# Mutating a nanobody against a bacterial YheU family protein

The target is a bacterial YheU family protein, or possibly one domain of it: MDSIEIPVERMDRDTLNRVIEEFVSREGTDYGEIDYTLQEKVTQVRQQLESGLAVLIFDRETSTCNILPKN

The starting design is a nanobody (VHH) of 126 residues: QVQLVESGGGPVEAGGSLRLSCAASGRNVDNASIAWFRQAPGKEREFLSVLILLVDYTSIADSVKGRFTMSRDPAKITVYLQMNGLKPEDTAVYYCAARPIGLGAGSKNHEKYADWGQGTQVTVSS

In silico complex, binder last:
Amino acid sequence: MDSIEIPVERMDRDTLNRVIEEFVSREGTDYGEIDYTLQEKVTQVRQQLESGLAVLIFDRETSTCNILPKN
Amino acid sequence: QVQLVESGGGPVEAGGSLRLSCAASGRNVDNASIAWFRQAPGKEREFLSVLILLVDYTSIADSVKGRFTMSRDPAKITVYLQMNGLKPEDTAVYYCAARPIGLGAGSKNHEKYADWGQGTQVTVSS
């Protein structure tokens, strides 16, 4: 896999929150199916990243970041 | 919110070398992607290279790979573009640009960058 793990513990809070917001907005289907607020989804993803259940990666092939389950 | 200042441009003979500097400052600058672009007269801005500071990842455009190298000063948020084997076709204004790390961290599209320097002129004589 052509990816690099971005150490989220070295990111400032505002930058990390913005990345998570971008990810949740891209991943979610917003039309007629949303049961959680944007902030609730962001909180869930942040907790997964901080606990090590998810990882933020930079994909060298696509030159983009993504959030993936770690385990 | 990231401030960028380019320097090191100027006239140079074909085959010569220049080292451009981009001094970056501002809040959260170490969480940024910093890229070099250039713009020749009458052309669109061309992507040259990008550095993702947090992980020290660099990428160089194929058109200049082998001649241009991007690097950083570990003590400061200063990035460099080392340009070797310069050709008249390299004549352009060279810009550094920054964006916060995000889904498009390595973007080659100049429209994705919010913060820009003033540019430094590189003129390569034959």
């Amino acid at each position: 896999m052509d990816s690099i793990e971005i150490p989220v513990e070295r990111m400032d809070r505002d930058t990390l929150n913005r990345v998570i917001e971008e990810f949740v907005s891209r991943e979610g289907t917003d039309y007629g199916e949303i049961d959680y607020t944007l902030q609730e989804k962001v909180t869930q993803v942040r907790q997964q990243l901080e606990s090590g259940l998810a990882v933020l990666i930079f994909d060298r092939e696509t030159s983009t970041c993504n959030i993936l389950p770690k385990n | 919110q990231v401030q960028l200042v380019e320097s090191g441009g100027g006239p140079v003979e074909a085959g010569g070398s220049l080292r451009l500097s981009c001094a970056a400052s501002g809040r959260n600058v170490d969480n940024a992607s910093i890229a070099w672009f250039r713009q020749a007269p009458g052309k669109e801005r061309e992507f040259l290279s990008v550095l993702i500071l947090l992980v020290d990842y660099t990428s160089i455009a194929d058109s200049v790979k082998g001649r241009f190298t991007m690097s950083r000063d570990p003590a400061k948020i200063t990035v460099y573009l080392q340009m070797n084997g310069l050709k008249p076709e390299d004549t352009a204004v060279y810009y550094c640009a920054a964006r916060p790390i995000g889904l498009g961290a390595g973007s080659k599209n100049h429209e994705k960058y919010a913060d820009w320097g003033q540019g430094t002129q590189v003129t390569v004589s034959s």

The site on the target combines strands (including I4, F58 and S63 to I67), helical residues (including T15, V19 and E22) and loop residues such as I6, D12 and R60. The binder's CDR1 starts near target D12, CDR2 lies over target I4, I6 and F58, and CDR3 reaches target E22, S63 and C65. Numbering is sequential along each chain, not by an antibody scheme. All structures and effects on binding come from computational prediction, and none is measured.

## V55->I

Predicted affinity is higher with V55->I in CDR2. Valine packs against target I4 and I6; isoleucine keeps both and also reaches target F58. The extra carbon probably fills this hydrophobic patch better, although binder I101 loses contact with target I6. This design becomes the running best.

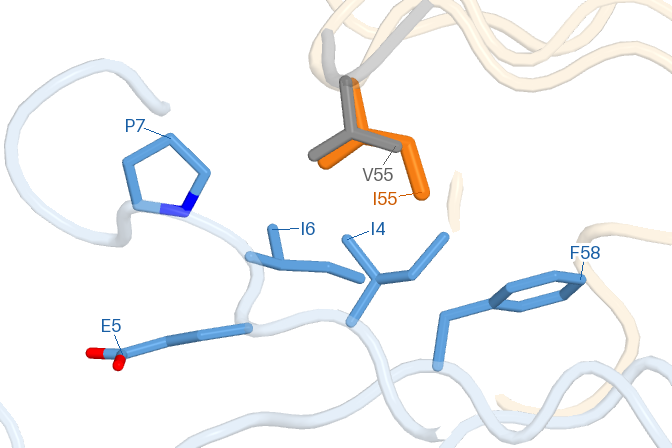
V55->I beside target I4, I6 and F58, with the old side chain gray, the new one orange and target residues blue. Dashes in these pictures mark polar contacts in a single prediction; the text follows the consensus of the predictions, so the two can differ.

## I52->V/G106->N

The calculation strongly disfavors I52->V/G106->N. Beforehand, I52 in CDR2 packs on target F58 and G106 in CDR3 makes a backbone hydrogen bond with target S63. The variant has no reliable pose, so neither mutation can be singled out.

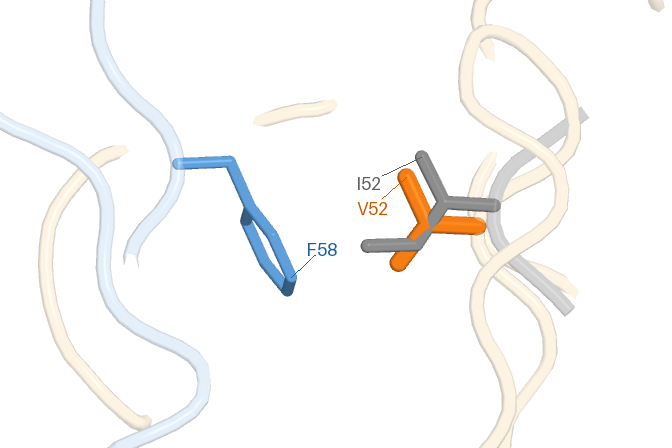
I52->V beside target F58.

## I52->Y/G106->W

With I52->Y/G106->W, predicted binding is weaker. Tyrosine keeps the contact with target F58, and tryptophan packs on target F58 and S63 while preserving the backbone bond. CDR3 gains contacts with target R18 and V19, but binder A105 leaves target F58. Crowding by the two rings is one possible explanation.

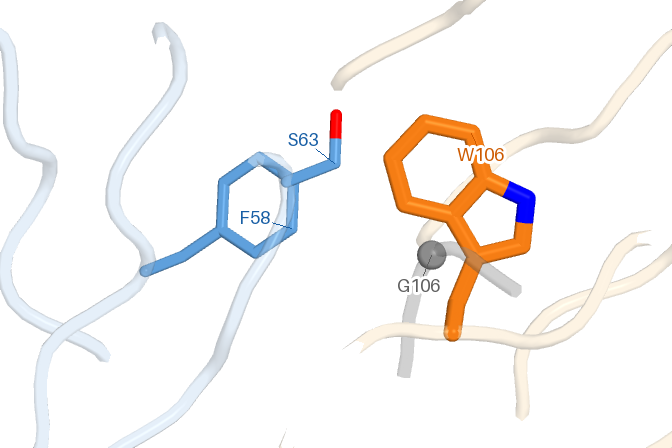
G106->W with target F58 and S63.

## N28->Y

N28->Y in CDR1 leaves predicted affinity about the same. Asparagine rests against target D12, whereas tyrosine only grazes target T15. Binder I101 regains target I6, perhaps offsetting the loss. The running best keeps asparagine.

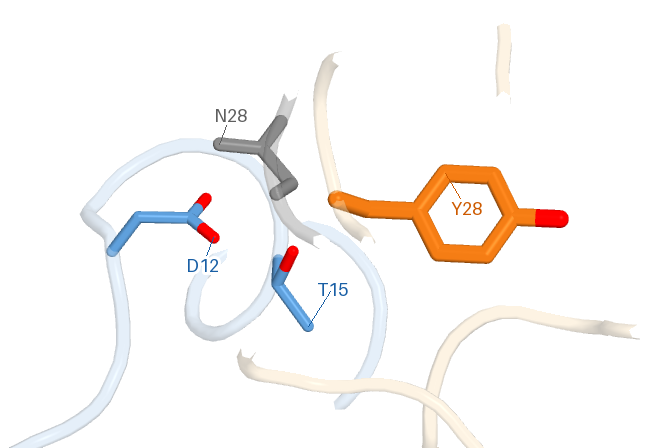
N28->Y near target D12 and T15.

## G104->I

G104->I in CDR3 is expected to reduce affinity. Both residues only brush target S63, but the backbone bond to that serine moves from binder G106 to A105. The branched side chain may shift the loop while adding no useful packing.

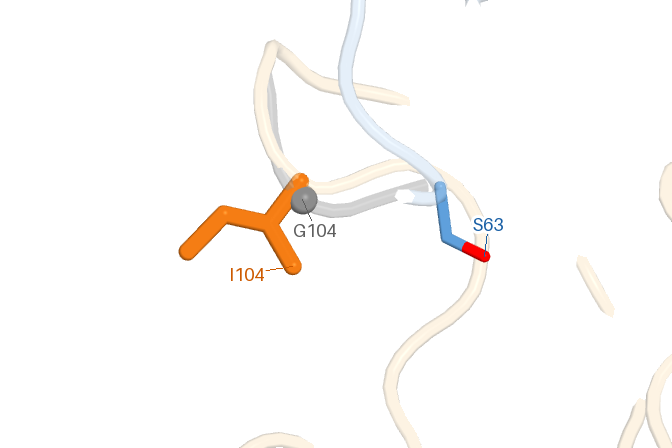
G104->I next to target S63.

## P100->I/G106->S

The CDR3 pair P100->I/G106->S is favored by the calculation. Proline scarcely reaches target R18, while isoleucine packs on target T15. Serine gives up glycine's backbone bond and lies lightly against target T62, S63 and T64.

The surrounding loop resettles: binder G104 takes over the backbone bond to target C65 from L103, L103 gains target V19 and N66, and A105 leaves target F58. The benefit may lie in this rearrangement, but it cannot be assigned to either mutation. Both are carried forward.

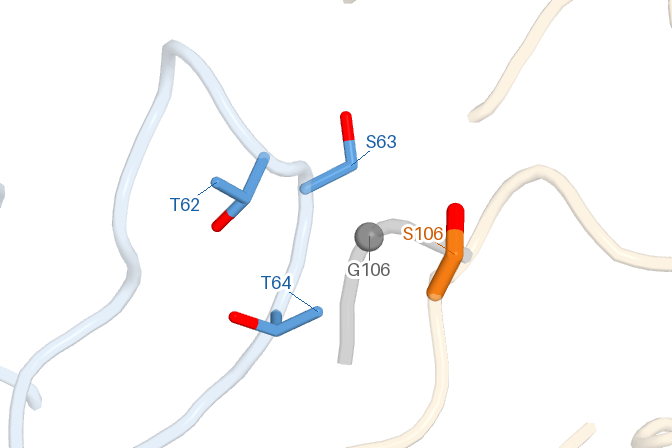
G106->S with target T62, S63 and T64, the old binder overlaid on the new pose.

## N28->V

Predicted affinity is much lower for N28->V. Asparagine lies against target D12, and with valine the complex cannot be modelled with confidence. A branched, nonpolar residue may suit this CDR1 position poorly, but there are no contacts to confirm that.

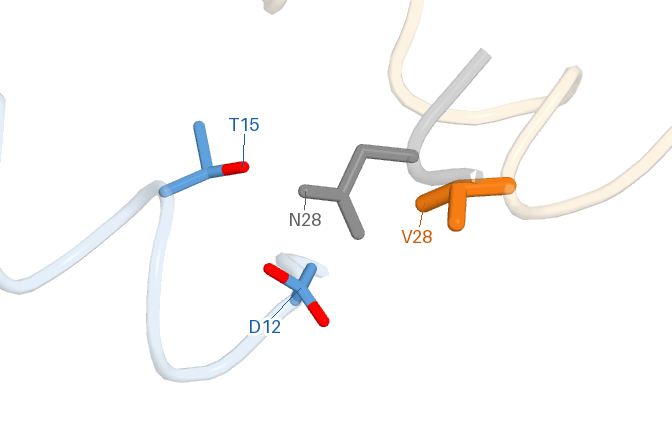
N28->V near target D12 and T15.

## Y57->R

Y57->R in CDR2 makes predicted binding much weaker. Tyrosine packs on target I4, F58 and R60. Arginine keeps the first two but brings a positive charge close to target R60, so repulsion is a likely cause. CDR2 gains some contacts, yet CDR1 loses both the salt bridge from R27 to target D14 and the packing of N28 on target D12.

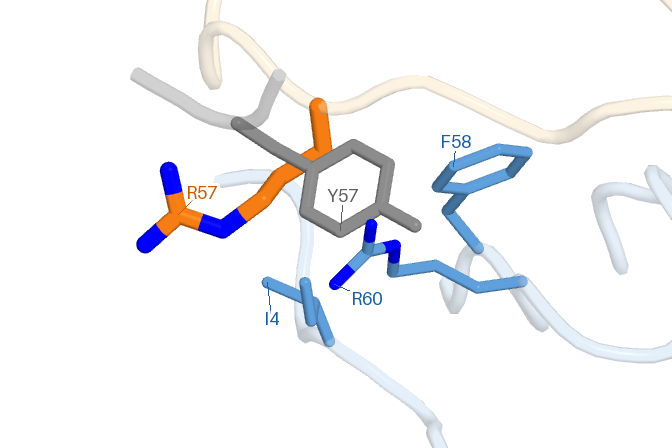
Y57->R among target I4, F58 and R60.

## S107->I

S107->I in CDR3 is expected to enhance affinity. Serine makes a backbone hydrogen bond with target S63; isoleucine retains it and adds packing on target F58. Covering more of that aromatic ring without disturbing the backbone plausibly explains the gain. The mutation joins the running best.

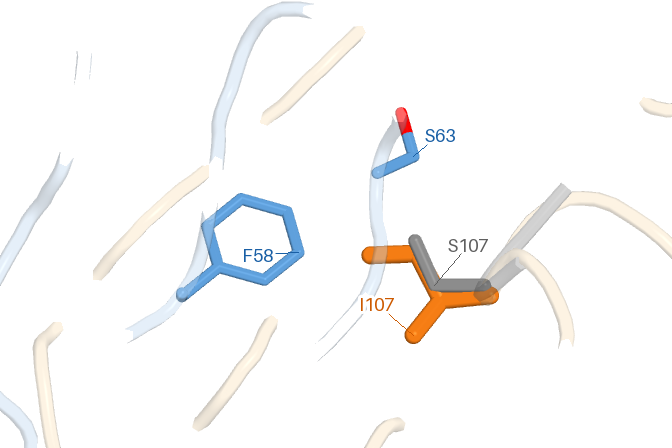
S107->I with target F58 and S63.

## N28->Y in the updated background

On the current running best, N28->Y makes no real difference to predicted affinity. Here asparagine both packs on target D12 and hydrogen-bonds to target T15, while tyrosine merely skims T15. Contacts elsewhere are traded: binder I100 gains target R18, for example, and Y57 loses target I4. Asparagine stays.

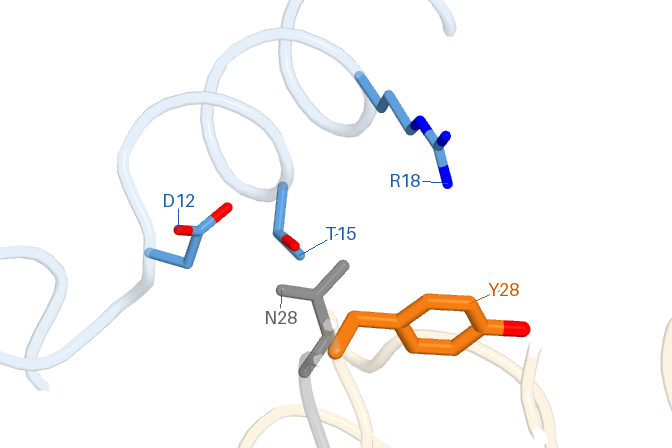
N28->Y with target D12, T15 and R18.

## I101->N

I101->N in CDR3 is heavily disfavored by the calculation. Isoleucine packs on target I6, and the asparagine variant yields no dependable pose. An amide is probably a poor partner for this hydrophobic surface.

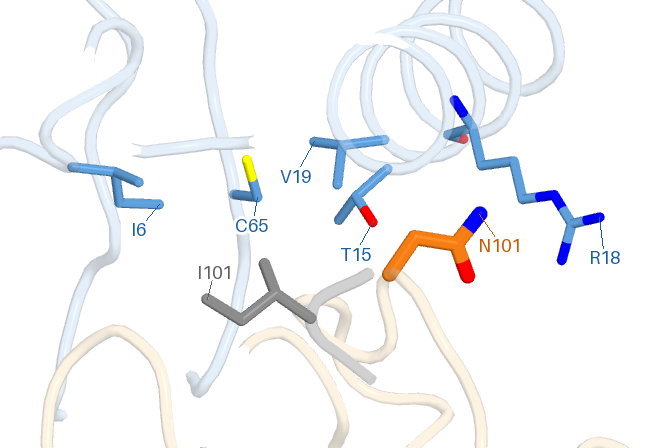
I101->N among target I6, V19 and C65.

## L103->M

Predicted binding is essentially unchanged by L103->M in CDR3. Leucine packs on target V19, E22, F23, C65 and N66, and its backbone hydrogen-bonds to target E22. Methionine packs only on target V19 and E22 but bonds backbone to backbone with target C65. A flexible hydrophobic chain seems an adequate substitute, though leucine is retained.

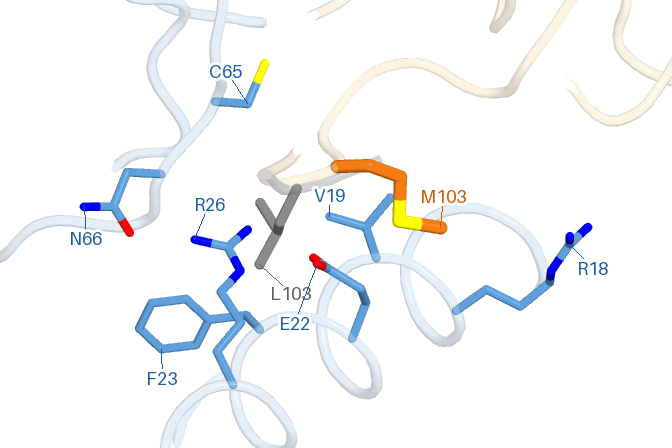
L103->M with target V19, E22, F23, C65 and N66.

## L54->F/L103->Y

L54->F/L103->Y is expected to reduce affinity sharply. L54 in CDR2 packs on target R10 and M11, while L103 sits among target V19, E22, F23 and C65. No credible pose remains after the change. Either ring may be too bulky for the space a leucine occupies.

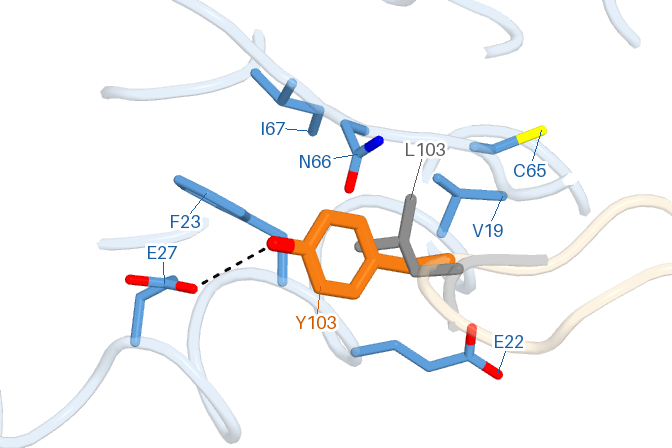
L103->Y among target V19, E22, F23 and C65.

## I55->K/I100->F

For I55->K/I100->F, predicted affinity is far lower. The isoleucines contact target I4, I6 and F58 from position 55 and target T15 from position 100; the variant's placement is too uncertain to interpret. A charge in the hydrophobic patch is a reasonable suspect, but phenylalanine could also contribute.

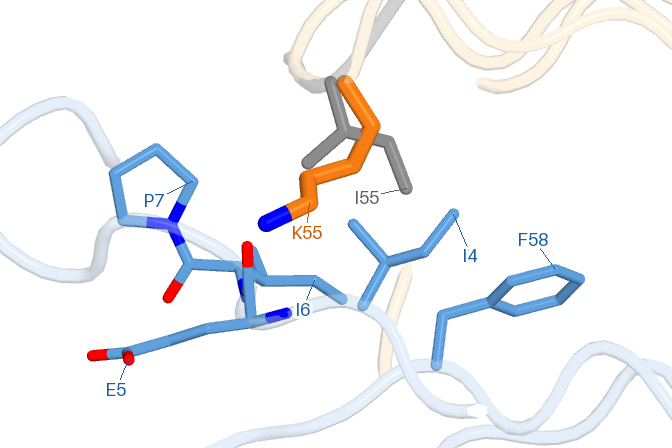
I55->K near target I4, I6 and F58, the variant overlaid on the earlier design's pose.

## N31->H

The calculation weighs heavily against N31->H in CDR1. Histidine preserves asparagine's packing on target M11 and T15 and its hydrogen bond to the target D12 backbone, and even adds packing on D12. However, binder N28, L54 and I100 lose their packing on target D12, R10 and T15, respectively. The larger ring may hold its own place at its neighbors' expense.

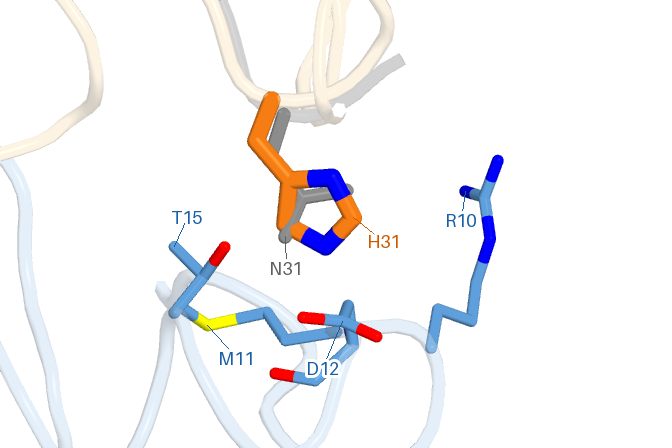
N31->H with target R10, M11, D12 and T15.

## N28->G

Predicted binding is far weaker with N28->G. The packing on target D12 and the hydrogen bond to target T15 disappear, and binder L103 loses its packing on target E22. Tyrosine gives up the same CDR1 contacts without penalty, so their loss is an incomplete explanation. Glycine and valine may instead alter the loop's conformation.

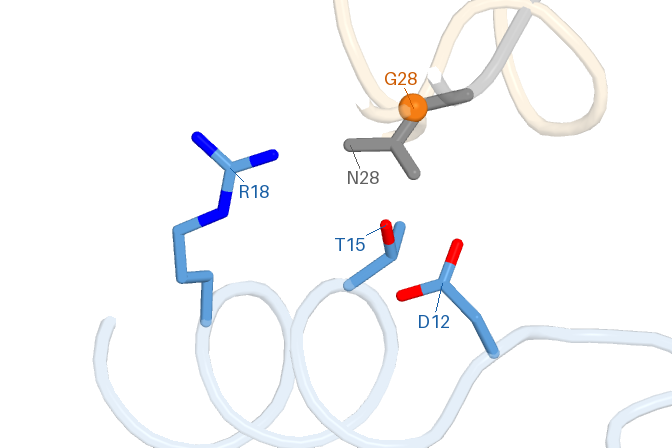
N28->G near target D12, T15 and R18.

## G104->E

G104->E is roughly neutral for predicted affinity. Glycine's packing against target R26, T64 and C65 is only marginal, and glutamate puts a negative charge near target E22. The contacts do not explain why this is tolerated, but evidently the position can take some side chains. The running best keeps glycine.

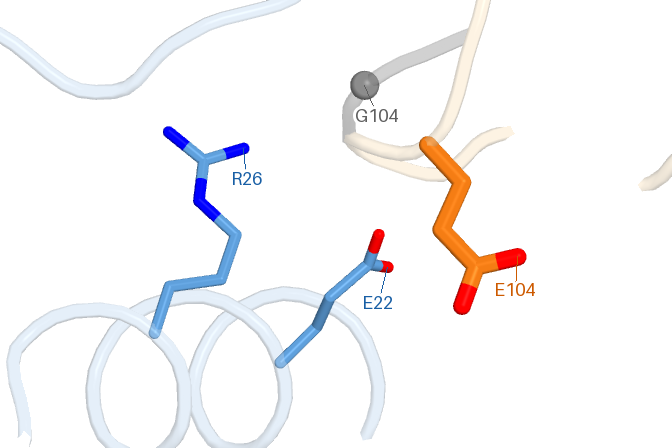
G104->E near target E22 and R26.

## G102->S

G102->S in CDR3 gives stronger predicted binding. Glycine makes only glancing contact with target V19, E22 and C65, whereas serine hydrogen-bonds to E22, and binder I101 gains packing on target C65. A small hydroxyl side chain is a natural partner for a carboxylate and may also steady the loop. Serine is carried forward.

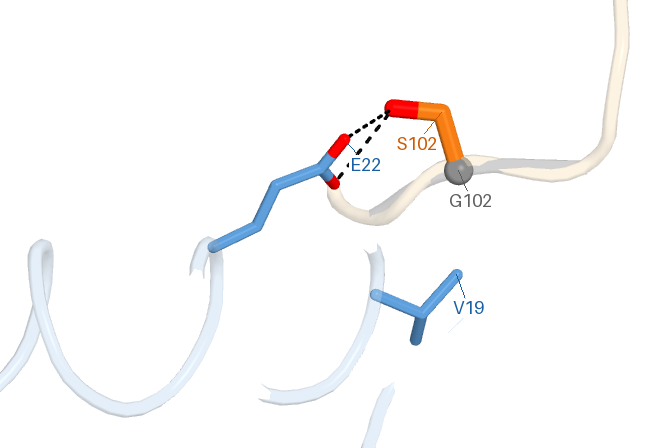
G102->S with target V19 and E22.

## K112->D

K112->D in CDR3 has no appreciable effect on predicted affinity. Neither residue makes steady contact with the target. The model does lose the bond from binder S102 to target E22 and the packing of I101 on target C65, which cautions against attributing serine's benefit wholly to those contacts. Lysine is kept.

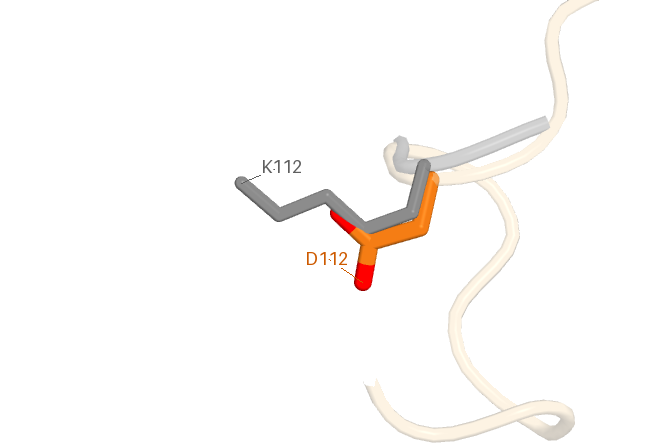
K112->D, with no target residue close enough to be drawn.

## The final design and what the target wants

The best design overall carries V55->I/P100->I/G102->S/G106->S/S107->I. Its predicted binding is much stronger than that of the start, and its interface is modelled with confidence.

Its sequence is: QVQLVESGGGPVEAGGSLRLSCAASGRNVDNASIAWFRQAPGKEREFLSVLILLIDYTSIADSVKGRFTMSRDPAKITVYLQMNGLKPEDTAVYYCAARIISLGASIKNHEKYADWGQGTQVTVSS

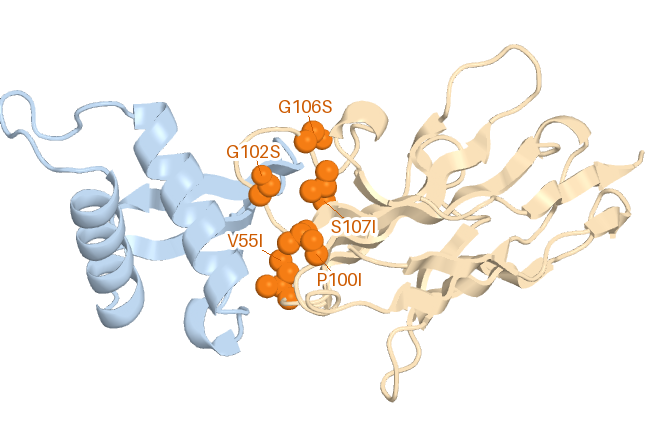
The whole final complex, with the target pale blue, the binder pale orange and side chains that differ from the start as orange spheres.

The predictions favor hydrophobic coverage of target I4, I6 and F58, supplied by binder isoleucines 52, 55, 101 and 107 together with Y57. Binder L54 covers target R10 and M11, and I100 rests on target T15. Position 103 suits leucine or methionine against target V19 and E22.

Around this core, the favored contacts are polar. Binder R27 forms salt bridges with target D12 and D14, N31 bonds to the target D12 backbone, and N28 bonds to target T15, although tyrosine is tolerated at 28. In CDR3, serine is preferred to glycine at 102, facing target E22, and binder G104 and I107 pair with the backbone of target C65 and S63.

The calculations argue against a positive charge at binder 57 beside target R60, asparagine at 101, histidine at 31, valine or glycine at 28, and isoleucine at 104. New aromatic rings at 52, 54, 100, 103 and 106, and lysine at 55, appear only in disfavored pairs, so the case against each is less certain.